The target was a bacterial SnoaL-like domain-containing protein.

Target sequence: MTDTSPKAVVLRAMNLFDGSRAGTDRYLGMFAESAVWEFAPTAESPRWSRVEGKEAARALYYRVYDQRHGVSSTVHEVVAEGDSVVVAYTYSGTVSADVPGFPAGSRRNFECVNLYKVRDGLIVRCVQYTGSPVLAEPAEKGLP

Starting nanobody, numbered sequentially along the chain: EVQLVESGGGLVQAGGSLRLSCVASGITLDGRKMAWYRQPPGNERDWVATIRGGSTKYADSVKGRFTVSRDNAKNTLYLQMNSLEPEDTATYYCWDGYWDIWGQGTLVTVSS

Modelled complex:
Amino acid sequence: MTDTSPKAVVLRAMNLFDGSRAGTDRYLGMFAESAVWEFAPTAESPRWSRVEGKEAARALYYRVYDQRHGVSSTVHEVVAEGDSVVVAYTYSGTVSADVPGFPAGSRRNFECVNLYKVRDGLIVRCVQYTGSPVLAEPAEKGLP
Amino acid sequence: EVQLVESGGGLVQAGGSLRLSCVASGITLDGRKMAWYRQPPGNERDWVATIRGGSTKYADSVKGRFTVSRDNAKNTLYLQMNSLEPEDTATYYCWDGYWDIWGQGTLVTVSS
């Protein structure tokens, strides 16, 4: 039997997302149809923004990630209490053209925290807090 | 659906002017970091101008000739291009700095 605890649901969702359309569909399969996404203000987008419903989210994810390369996420911490799950992670992606501070072909890291709400084994709300992007370090061999 | 749609490109003689538009849907441009880039034929995509809130920055090659602005009521980003030179010939792209989304581009050709 598949573990439907809030923590297990969210960790499964995080593992499914890879930036492809198929990965997006699998990720969104962990969400309720009426789920909401909220994005906290950043220097690049100074207002809260909100996406309501799985179909609207699919359209956004397809649009955003169809134009990105080498998408990955590395989970650092997960804390769960009741129906709430908080995940701290690093999102990485490759820029396709020069942007201020990041030459084309460089990788950018974003340190993120997501708050998820889970109800009846499905994610009903995702709130994302995103740090400023930084240039990713070159890949290193495993830890000594 | 989230889209950036550029328009206003075309053929213009050196010394002429064009205004490019980028209409956004599915995102609100107010305050948002947005930029114009251009890709000359056979070359890499180069940064042209950035707007964030009320602040603007320009590449040295376009300073004093190009102006980036936005109209929040129309959810539209503009690039006013004056004193055009043949070296300005490129496909011009609108870029959203938050989602890292690009438009399809609009071609500007400057003839001598």
């Amino acid at each position: 039997m598949t573990d439907t605890s809030p923590k297990a649901v969210v960790l499964r969702a995080m593992n499914l997302f890879d930036g492809s359309r198929a990965g997006t569909d699998r990720y969104l399969g962990m969400f309720a149809e009426s789920a909401v996404w909220e994005f906290a203000p950043t220097a690049e987008s100074p207002r809260w923004s909100r996406v309501e419903g799985k179909e609207a989210a699919r359209a956004l994810y397809y649009r955003v990630y169809d134009q990105r390369h080498g998408v990955s996420s590395t989970v650092h911490e997960v804390v769960a209490e009741g129906d709430s799950v908080v995940v701290a992670y690093t999102y990485s992606g490759t820029v396709s053209a020069d942007v201020p501070g990041f030459p084309a072909g460089s990788r950018r890291n974003f340190e993120c925290v997501n708050l998820y709400k889970v109800r009846d084994g499905l994610i009903v709300r995702c709130v994302q807090y995103t740090g400023s992007p930084v240039l990713a370090e070159p890949a290193e061999k495993g830890l000594p | 659906e989230v889209q950036l749609v550029e328009s206003g490109g075309g053929l213009v003689q050196a010394g002429g002017s064009l205004r490019l538009s980028c209409v956004a849907s599915g995102i609100t441009l107010d305050g948002r970091k947005m930029a114009w880039y251009r890709q000359p034929p056979g070359n890499e995509r180069d940064w042209v101008a950035t707007i964030r809130g009320g602040s603007t920055k320009y590449a040295d090659s376009v300073k004093g000739r190009f102006t980036v602005s936005r109209d929040n009521a129309k959810n539209t980003l503009y690039l006013q291009m004056n004193s055009l030179e043949p070296e300005d010939t490129a496909t011009y792209y609108c870029w959203d700095g938050y989602w890292d989304i690009w438009g399809q581009g609009t071609l500007v050709t400057v003839s001598s």

All structures and effects on binding below were a computer model's estimates, not measurements.

Round 1 changed the nanobody's Asp30 to Ile, Gly31 to Lys and Ile101 to Val. In predicted binding, this was a large step backward from the starting design. Asp30, in CDR1, had formed a salt bridge with target Arg47, which isoleucine could not do. The variant could not be placed reliably, leaving the cause uncertain.

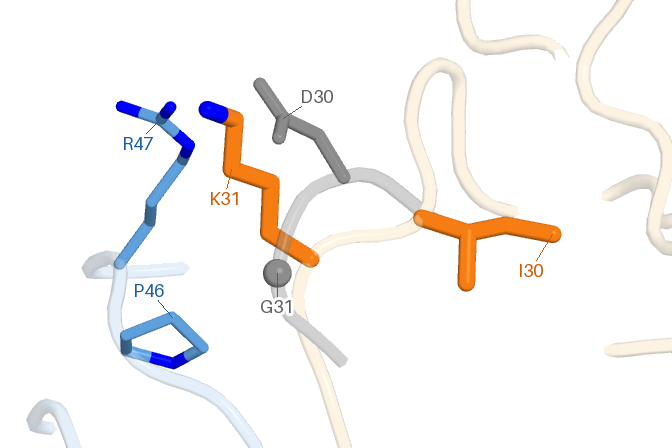
Gly31 to Lys and Asp30 to Ile, laid onto the earlier pose near target Pro46 and Arg47, with old side chains gray, new ones orange and target residues blue. Dashes in these pictures mark polar contacts in a single prediction; the text counts only contacts that most of the models share.

Round 2 tried Thr50 to Leu, Tyr98 to Ala and Ile101 to Thr. Taken as a whole, the variant was expected to bind about as tightly as the start, which was kept. In CDR3, Ala98 lost the tyrosine's contact with target Thr42 but still lay against Glu44 and Ser45, while Thr101 preserved packing on target Arg63 and Val64. A ring at 98 seemed dispensable.

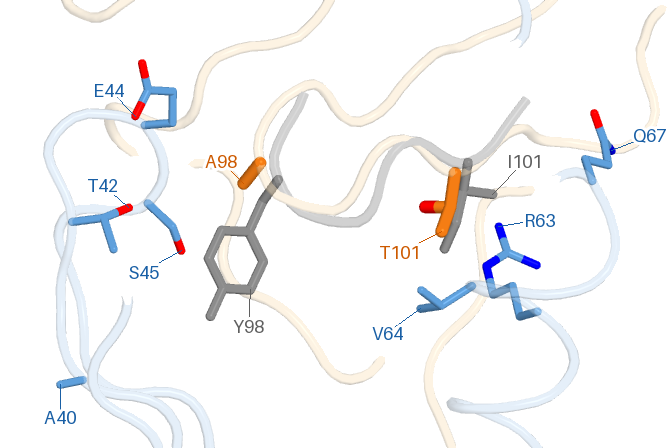
Tyr98 to Ala and Ile101 to Thr near target Glu44, Ser45, Arg63 and Val64.

Round 3 made Gly31 to Ser, Arg32 to Glu and Tyr98 to Ser. Predicted binding was much weaker, and no dependable complex emerged. Arg32 had hydrogen-bonded to target Ser45; glutamate there may have been repelled by neighboring target Glu44.

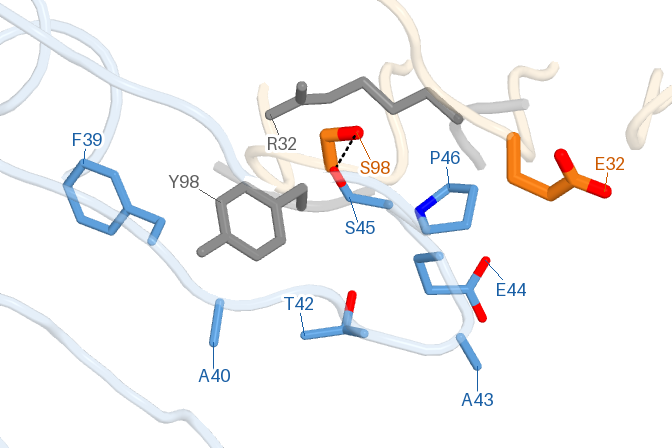
Tyr98 to Ser and Arg32 to Glu near target Glu44 and Ser45.

When round 4 introduced Gly31 to Ser, Arg32 to Tyr and Trp99 to Tyr, the model showed far looser binding and no settled orientation. Trp99 had rested on target Phe39, Leu60 and Val64, a hydrophobic patch that a smaller, more polar ring might cover poorly.

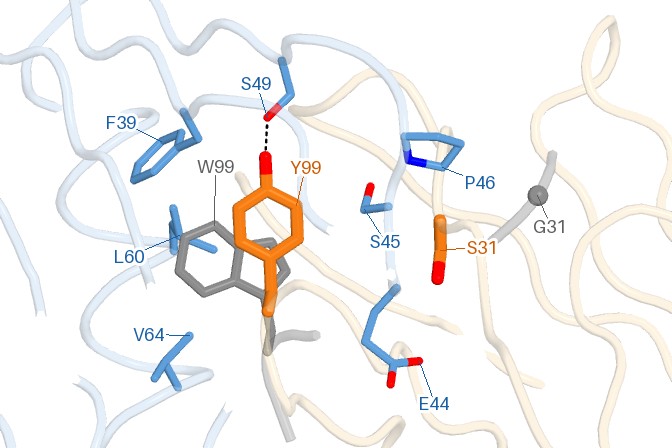
Trp99 to Tyr and Gly31 to Ser near target Phe39, Pro46, Leu60 and Val64.

Under round 5's Asp30 to His, Gly31 to Met and Thr50 to Pro, predicted affinity fell sharply. The placement was unreliable. Histidine removed the negative charge facing target Arg47, and proline may have distorted the nanobody's strand at the start of CDR2.

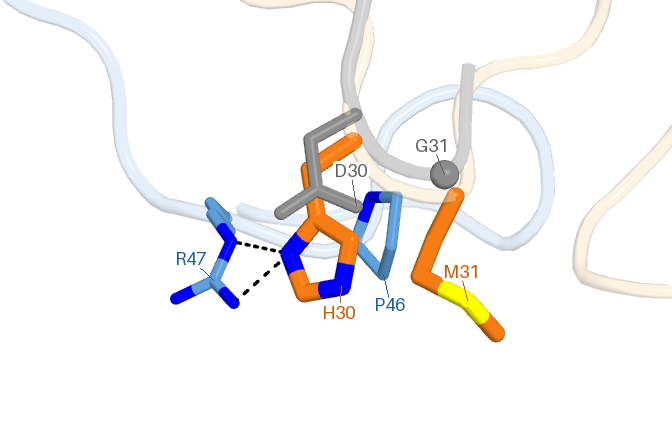
Asp30 to His and Gly31 to Met near target Pro46 and Arg47.

Round 6, with Arg32 to Tyr, Tyr98 to Glu and Ile101 to Phe, was a major setback in modelled binding. No trustworthy geometry resulted. Glu98 would have put an acid beside target Glu44, and Phe101 might have crowded target Arg63 and Val64.

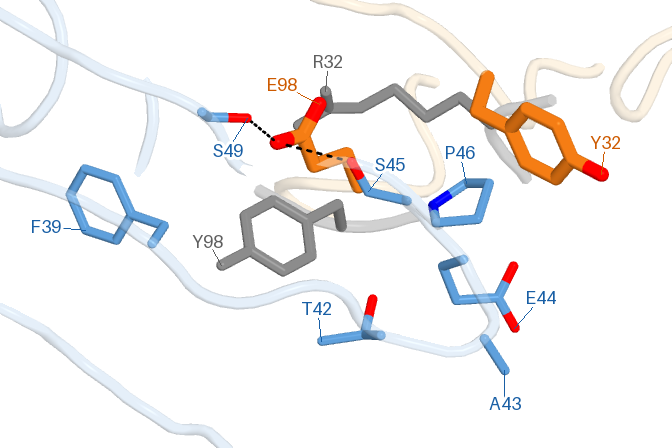
Tyr98 to Glu and Arg32 to Tyr near target Thr42, Glu44 and Ser45.

Round 7 combined Arg32 to Asn, Lys33 to Arg and Tyr98 to Phe. This variant was expected to bind more tightly than the start and became the best design so far. In CDR1, Arg33 kept the lysine's packing and backbone hydrogen bond with target Glu44 and added a salt bridge to it. Asn32 preserved the hydrogen bond to target Ser45, and Phe98 extended its packing to target Phe39. Both charge pairing and hydrophobic contact plausibly helped. All three replacements were carried forward.

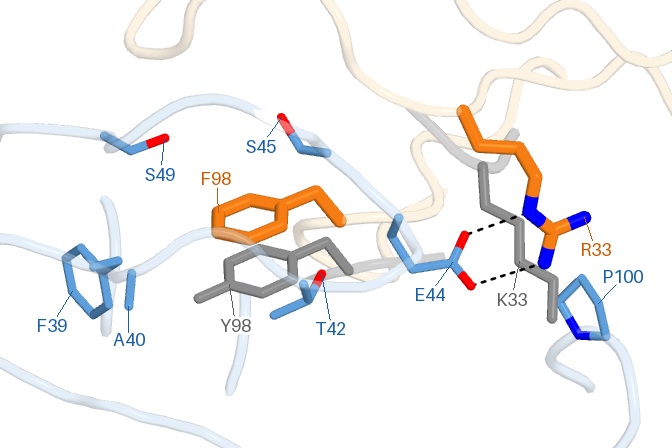
Tyr98 to Phe and Lys33 to Arg near target Phe39, Glu44 and Ser45.

After round 8's Ile27 to Val, Arg33 to Tyr and Asp100 to Ser, computed binding was much weaker than for the round 7 design. Tyr33 reached target Pro100 but gave up the salt bridge to Glu44. Asp100 had paired with target Arg68 and Arg108, whereas serine only hydrogen-bonded to Arg68. Losing these charge pairs was the likely cost.

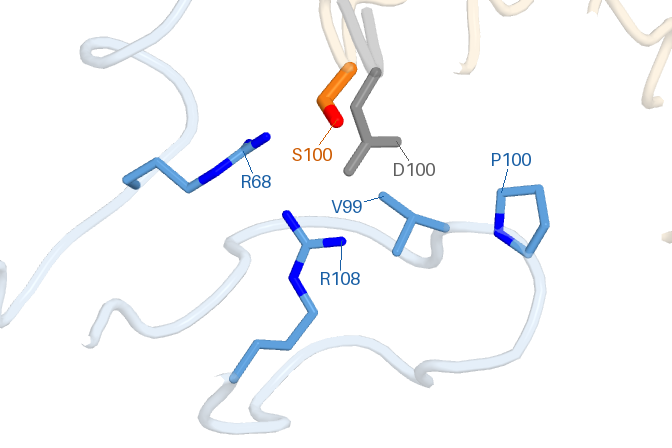
Asp100 to Ser near target Arg68 and Arg108.

With Asn32 to Tyr, Arg33 to Ala and Phe98 to Trp introduced in round 9, the prediction was far looser binding, without a credible arrangement. Alanine could not pair with target Glu44, and the larger rings may have fitted poorly around target Ser45.

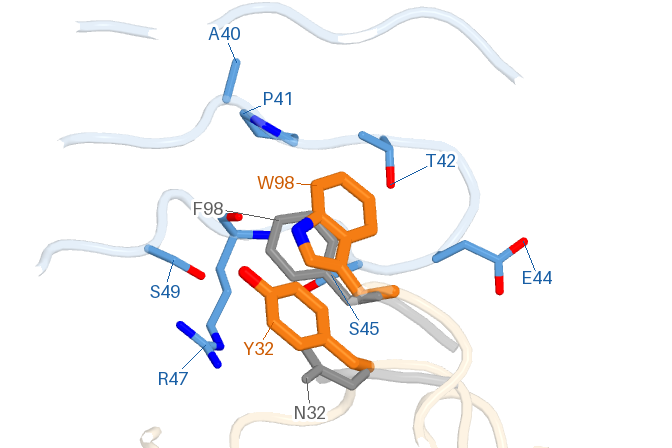
Phe98 to Trp and Asn32 to Tyr, laid onto the earlier pose near target Glu44 and Ser45.

Under round 10's Asn32 to Ser, Arg52 to Leu and Phe98 to Gln, predicted affinity rose above the round 7 design's. Gln98 traded much of the ring's packing for hydrogen bonds to target Ser45 and Ser49, whose hydroxyls suited its amide. In CDR2, Leu52 lay against target Pro46, where arginine had instead hydrogen-bonded to the backbone of target Ala43. Ser32 lost the bond to target Ser45, so the gain probably came from 98 or 52. All three were kept in the new best design so far.

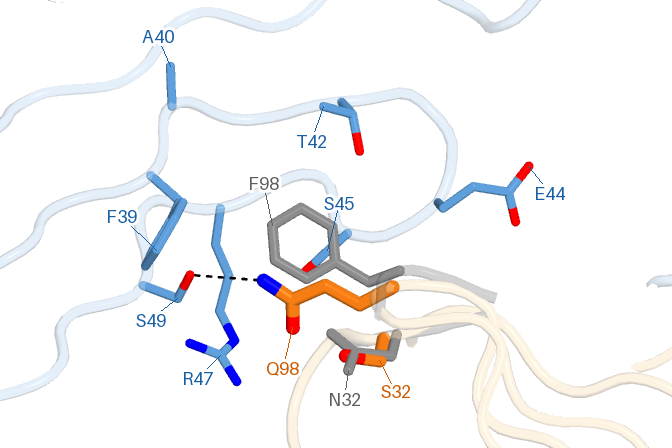
Phe98 to Gln and Asn32 to Ser near target Ser45 and Ser49.

In predicted binding, round 11's Ser32 to Lys, Arg33 to Ser and Gln98 to Tyr was a large step back from the round 10 design. Ser33 held the backbone bond to target Glu44 without the salt bridge, and Tyr98 exchanged the hydrogen bonds to target Ser45 and Ser49 for packing. Lys32's contact with target Ser45 apparently did not compensate.

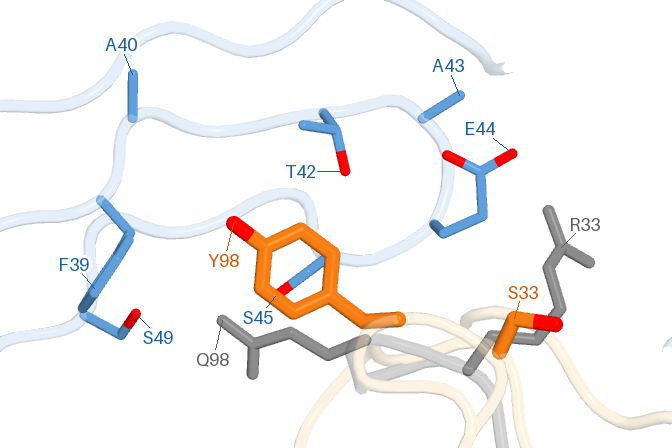
Gln98 to Tyr and Arg33 to Ser near target Glu44, Ser45 and Ser49.

Round 12 tried Trp95 to Leu, Gly97 to Arg and Asp100 to Phe. The variant was expected to bind less tightly than the best design so far. Leu95 still touched target Pro100, and Arg97 gained a salt bridge to target Glu44. Phe100, however, merely packed against target Val99 and Arg108, forfeiting the salt bridges to Arg68 and Arg108. The new charge pair may have softened that loss.

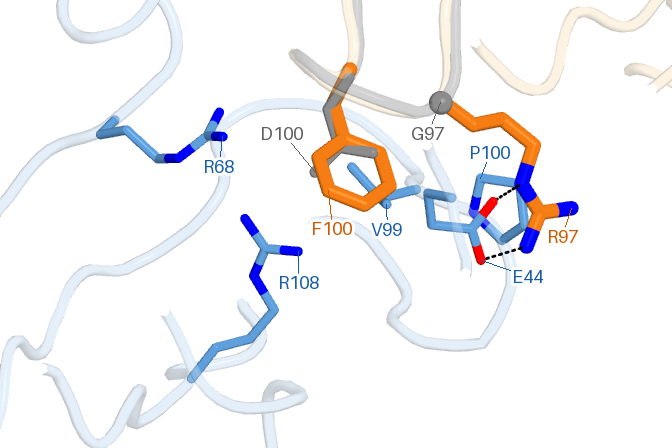
Asp100 to Phe and Gly97 to Arg near target Glu44, Arg68 and Arg108.

Modelled binding after round 13's Ser32 to Asn, Gln98 to Met and Ile101 to Leu was much weaker. Asn32 regained the bond to target Ser45, and Leu101 stayed on target Arg63. Met98 reached target Phe39 but lost glutamine's hydrogen bonds, while the nanobody's packing on target Pro46 and Pro100 thinned. These losses together may have explained the drop.

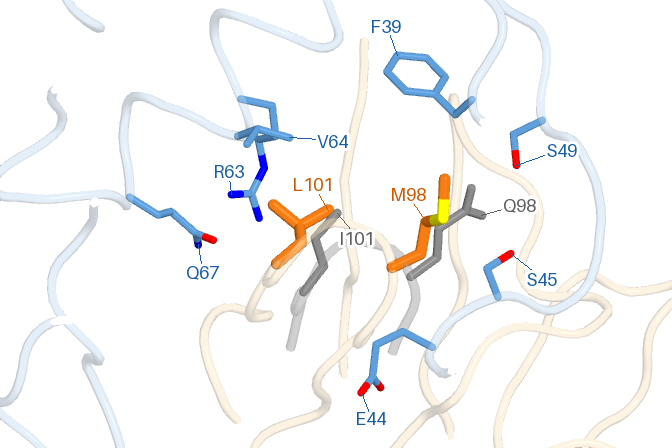
Gln98 to Met and Ile101 to Leu near target Phe39, Ser45, Ser49 and Arg63.

Introducing Leu29 to Asn, Asp30 to Glu and Arg33 to Ala in round 14 gave far looser predicted binding. Glu30 formed a salt bridge with target Arg47, where Asp30 had by then made only a backbone hydrogen bond. Ala33 lost the salt bridge to target Glu44, however, and framework Trp102 lost its contacts with target Asp98 and Pro100. One charge pair did not appear to substitute for the other.

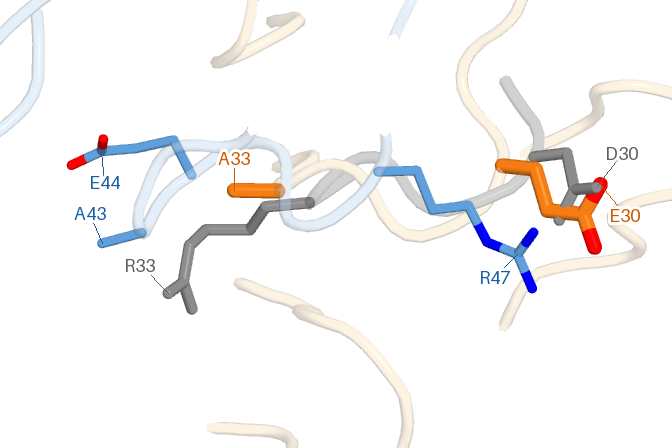
Arg33 to Ala and Asp30 to Glu near target Glu44 and Arg47.

Under round 15's Leu52 to Phe, Gln98 to Trp and Trp99 to Phe, computed affinity dropped steeply, and the model found no convincing fit. Trp98 lacked the amide that had bonded to target Ser45 and Ser49, and Phe99 offered less surface to the target's hydrophobic patch.

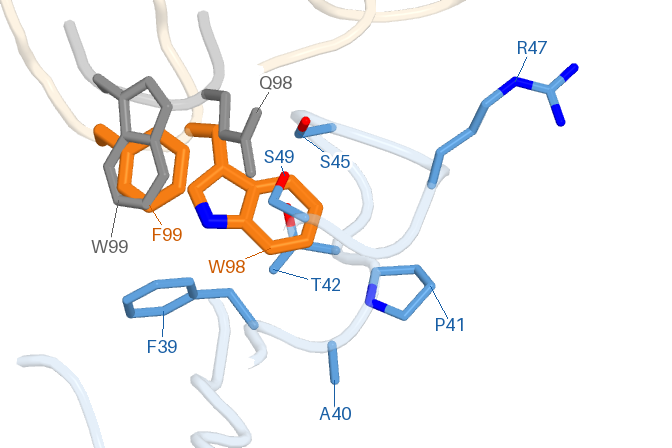
Gln98 to Trp and Trp99 to Phe near target Phe39, Ser45 and Ser49.

Round 16, with Leu52 to Val, Trp95 to Leu and Asp100 to Tyr, was a large loss in predicted binding. The smaller Val52 and Leu95 no longer packed on target Pro46 and Pro100, respectively. Tyr100 hydrogen-bonded to target Arg108, but a neutral hydroxyl was probably a poor substitute for aspartate's salt bridges.

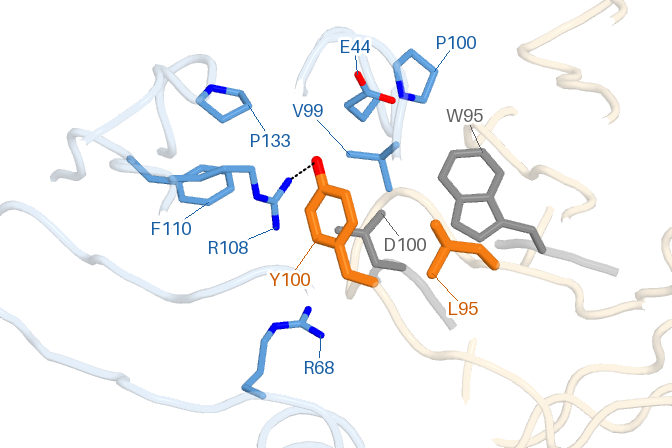
Asp100 to Tyr and Trp95 to Leu near target Arg68, Pro100 and Arg108.

Round 17 made Ser32 to Tyr, Gln98 to Trp and Trp99 to Phe. This variant was expected to bind far less tightly than the best design so far, and its position was unresolved. It shared the replacements at 98 and 99 with round 15, casting suspicion on that pair, although Tyr32 had also appeared only in poorly placed variants.

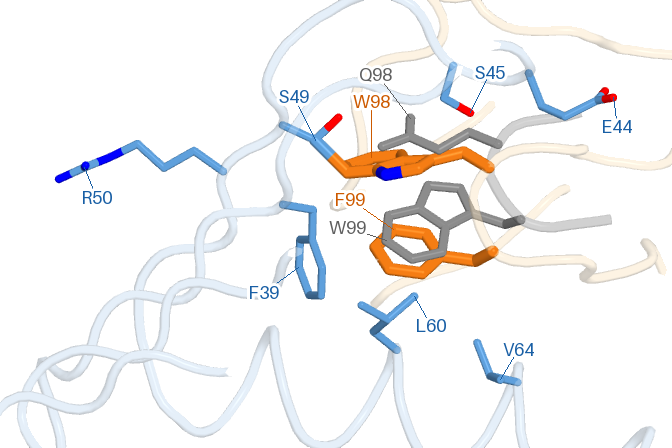
Trp99 to Phe and Gln98 to Trp near target Phe39, Ser49, Leu60 and Val64.

After round 18's Asp30 to Phe, Arg33 to Ala and Met34 to Ser, predicted binding was much weaker, with no reliable complex. Alanine again removed the charge facing target Glu44. Met34 had made no consistent target contact, so any effect there may have involved the nanobody's own core.

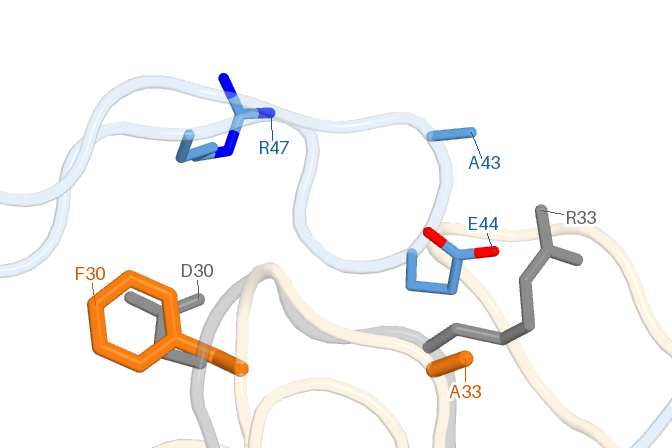
Arg33 to Ala and Asp30 to Phe near target Glu44 and Arg47.

The round 10 design was the best overall, carrying Arg32 to Ser, Lys33 to Arg, Arg52 to Leu and Tyr98 to Gln relative to the start. It was predicted to bind far better than the starting nanobody, with moderate confidence in its interface.

Final sequence: EVQLVESGGGLVQAGGSLRLSCVASGITLDGSRMAWYRQPPGNERDWVATILGGSTKYADSVKGRFTVSRDNAKNTLYLQMNSLEPEDTATYYCWDGQWDIWGQGTLVTVSS

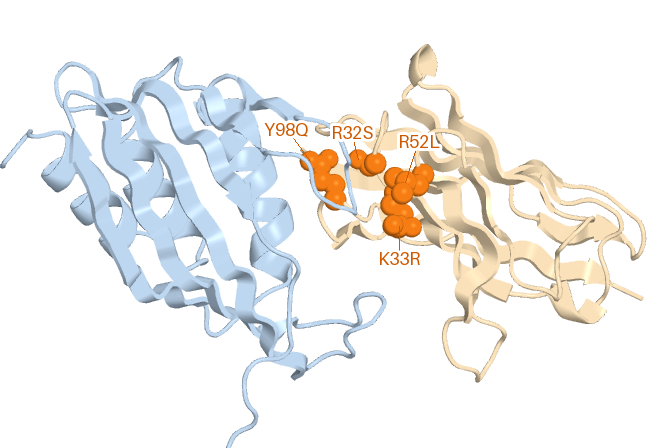
The final complex, with the target pale blue, the nanobody pale orange and side chains that differ from the start as orange spheres.

Because replacements always came in groups, preferences at single positions remained inferences. The predictions favored complementary charges: binder Arg33 against target Glu44, and binder Asp100 against target Arg68 and Arg108. They favored a large aromatic, binder Trp99, on target Phe39, Leu60 and Val64, and a polar amide, binder Gln98, beside target Ser45 and Ser49. Hydrophobic binder side chains covered the target's prolines, with Leu52 on Pro46 and Tyr37, Trp95 and Trp102 on Pro100, while binder Val2, Ile101 and Trp102 held the helix at target Arg63. The changes to avoid, by these predictions, were removing the binder's charge at 33 or 100, shrinking Trp99, and placing tyrosine at 32, tryptophan at 98 or an acid at either. Every variant that replaced binder Gly31 or put a nonacidic residue at 30 also fared badly.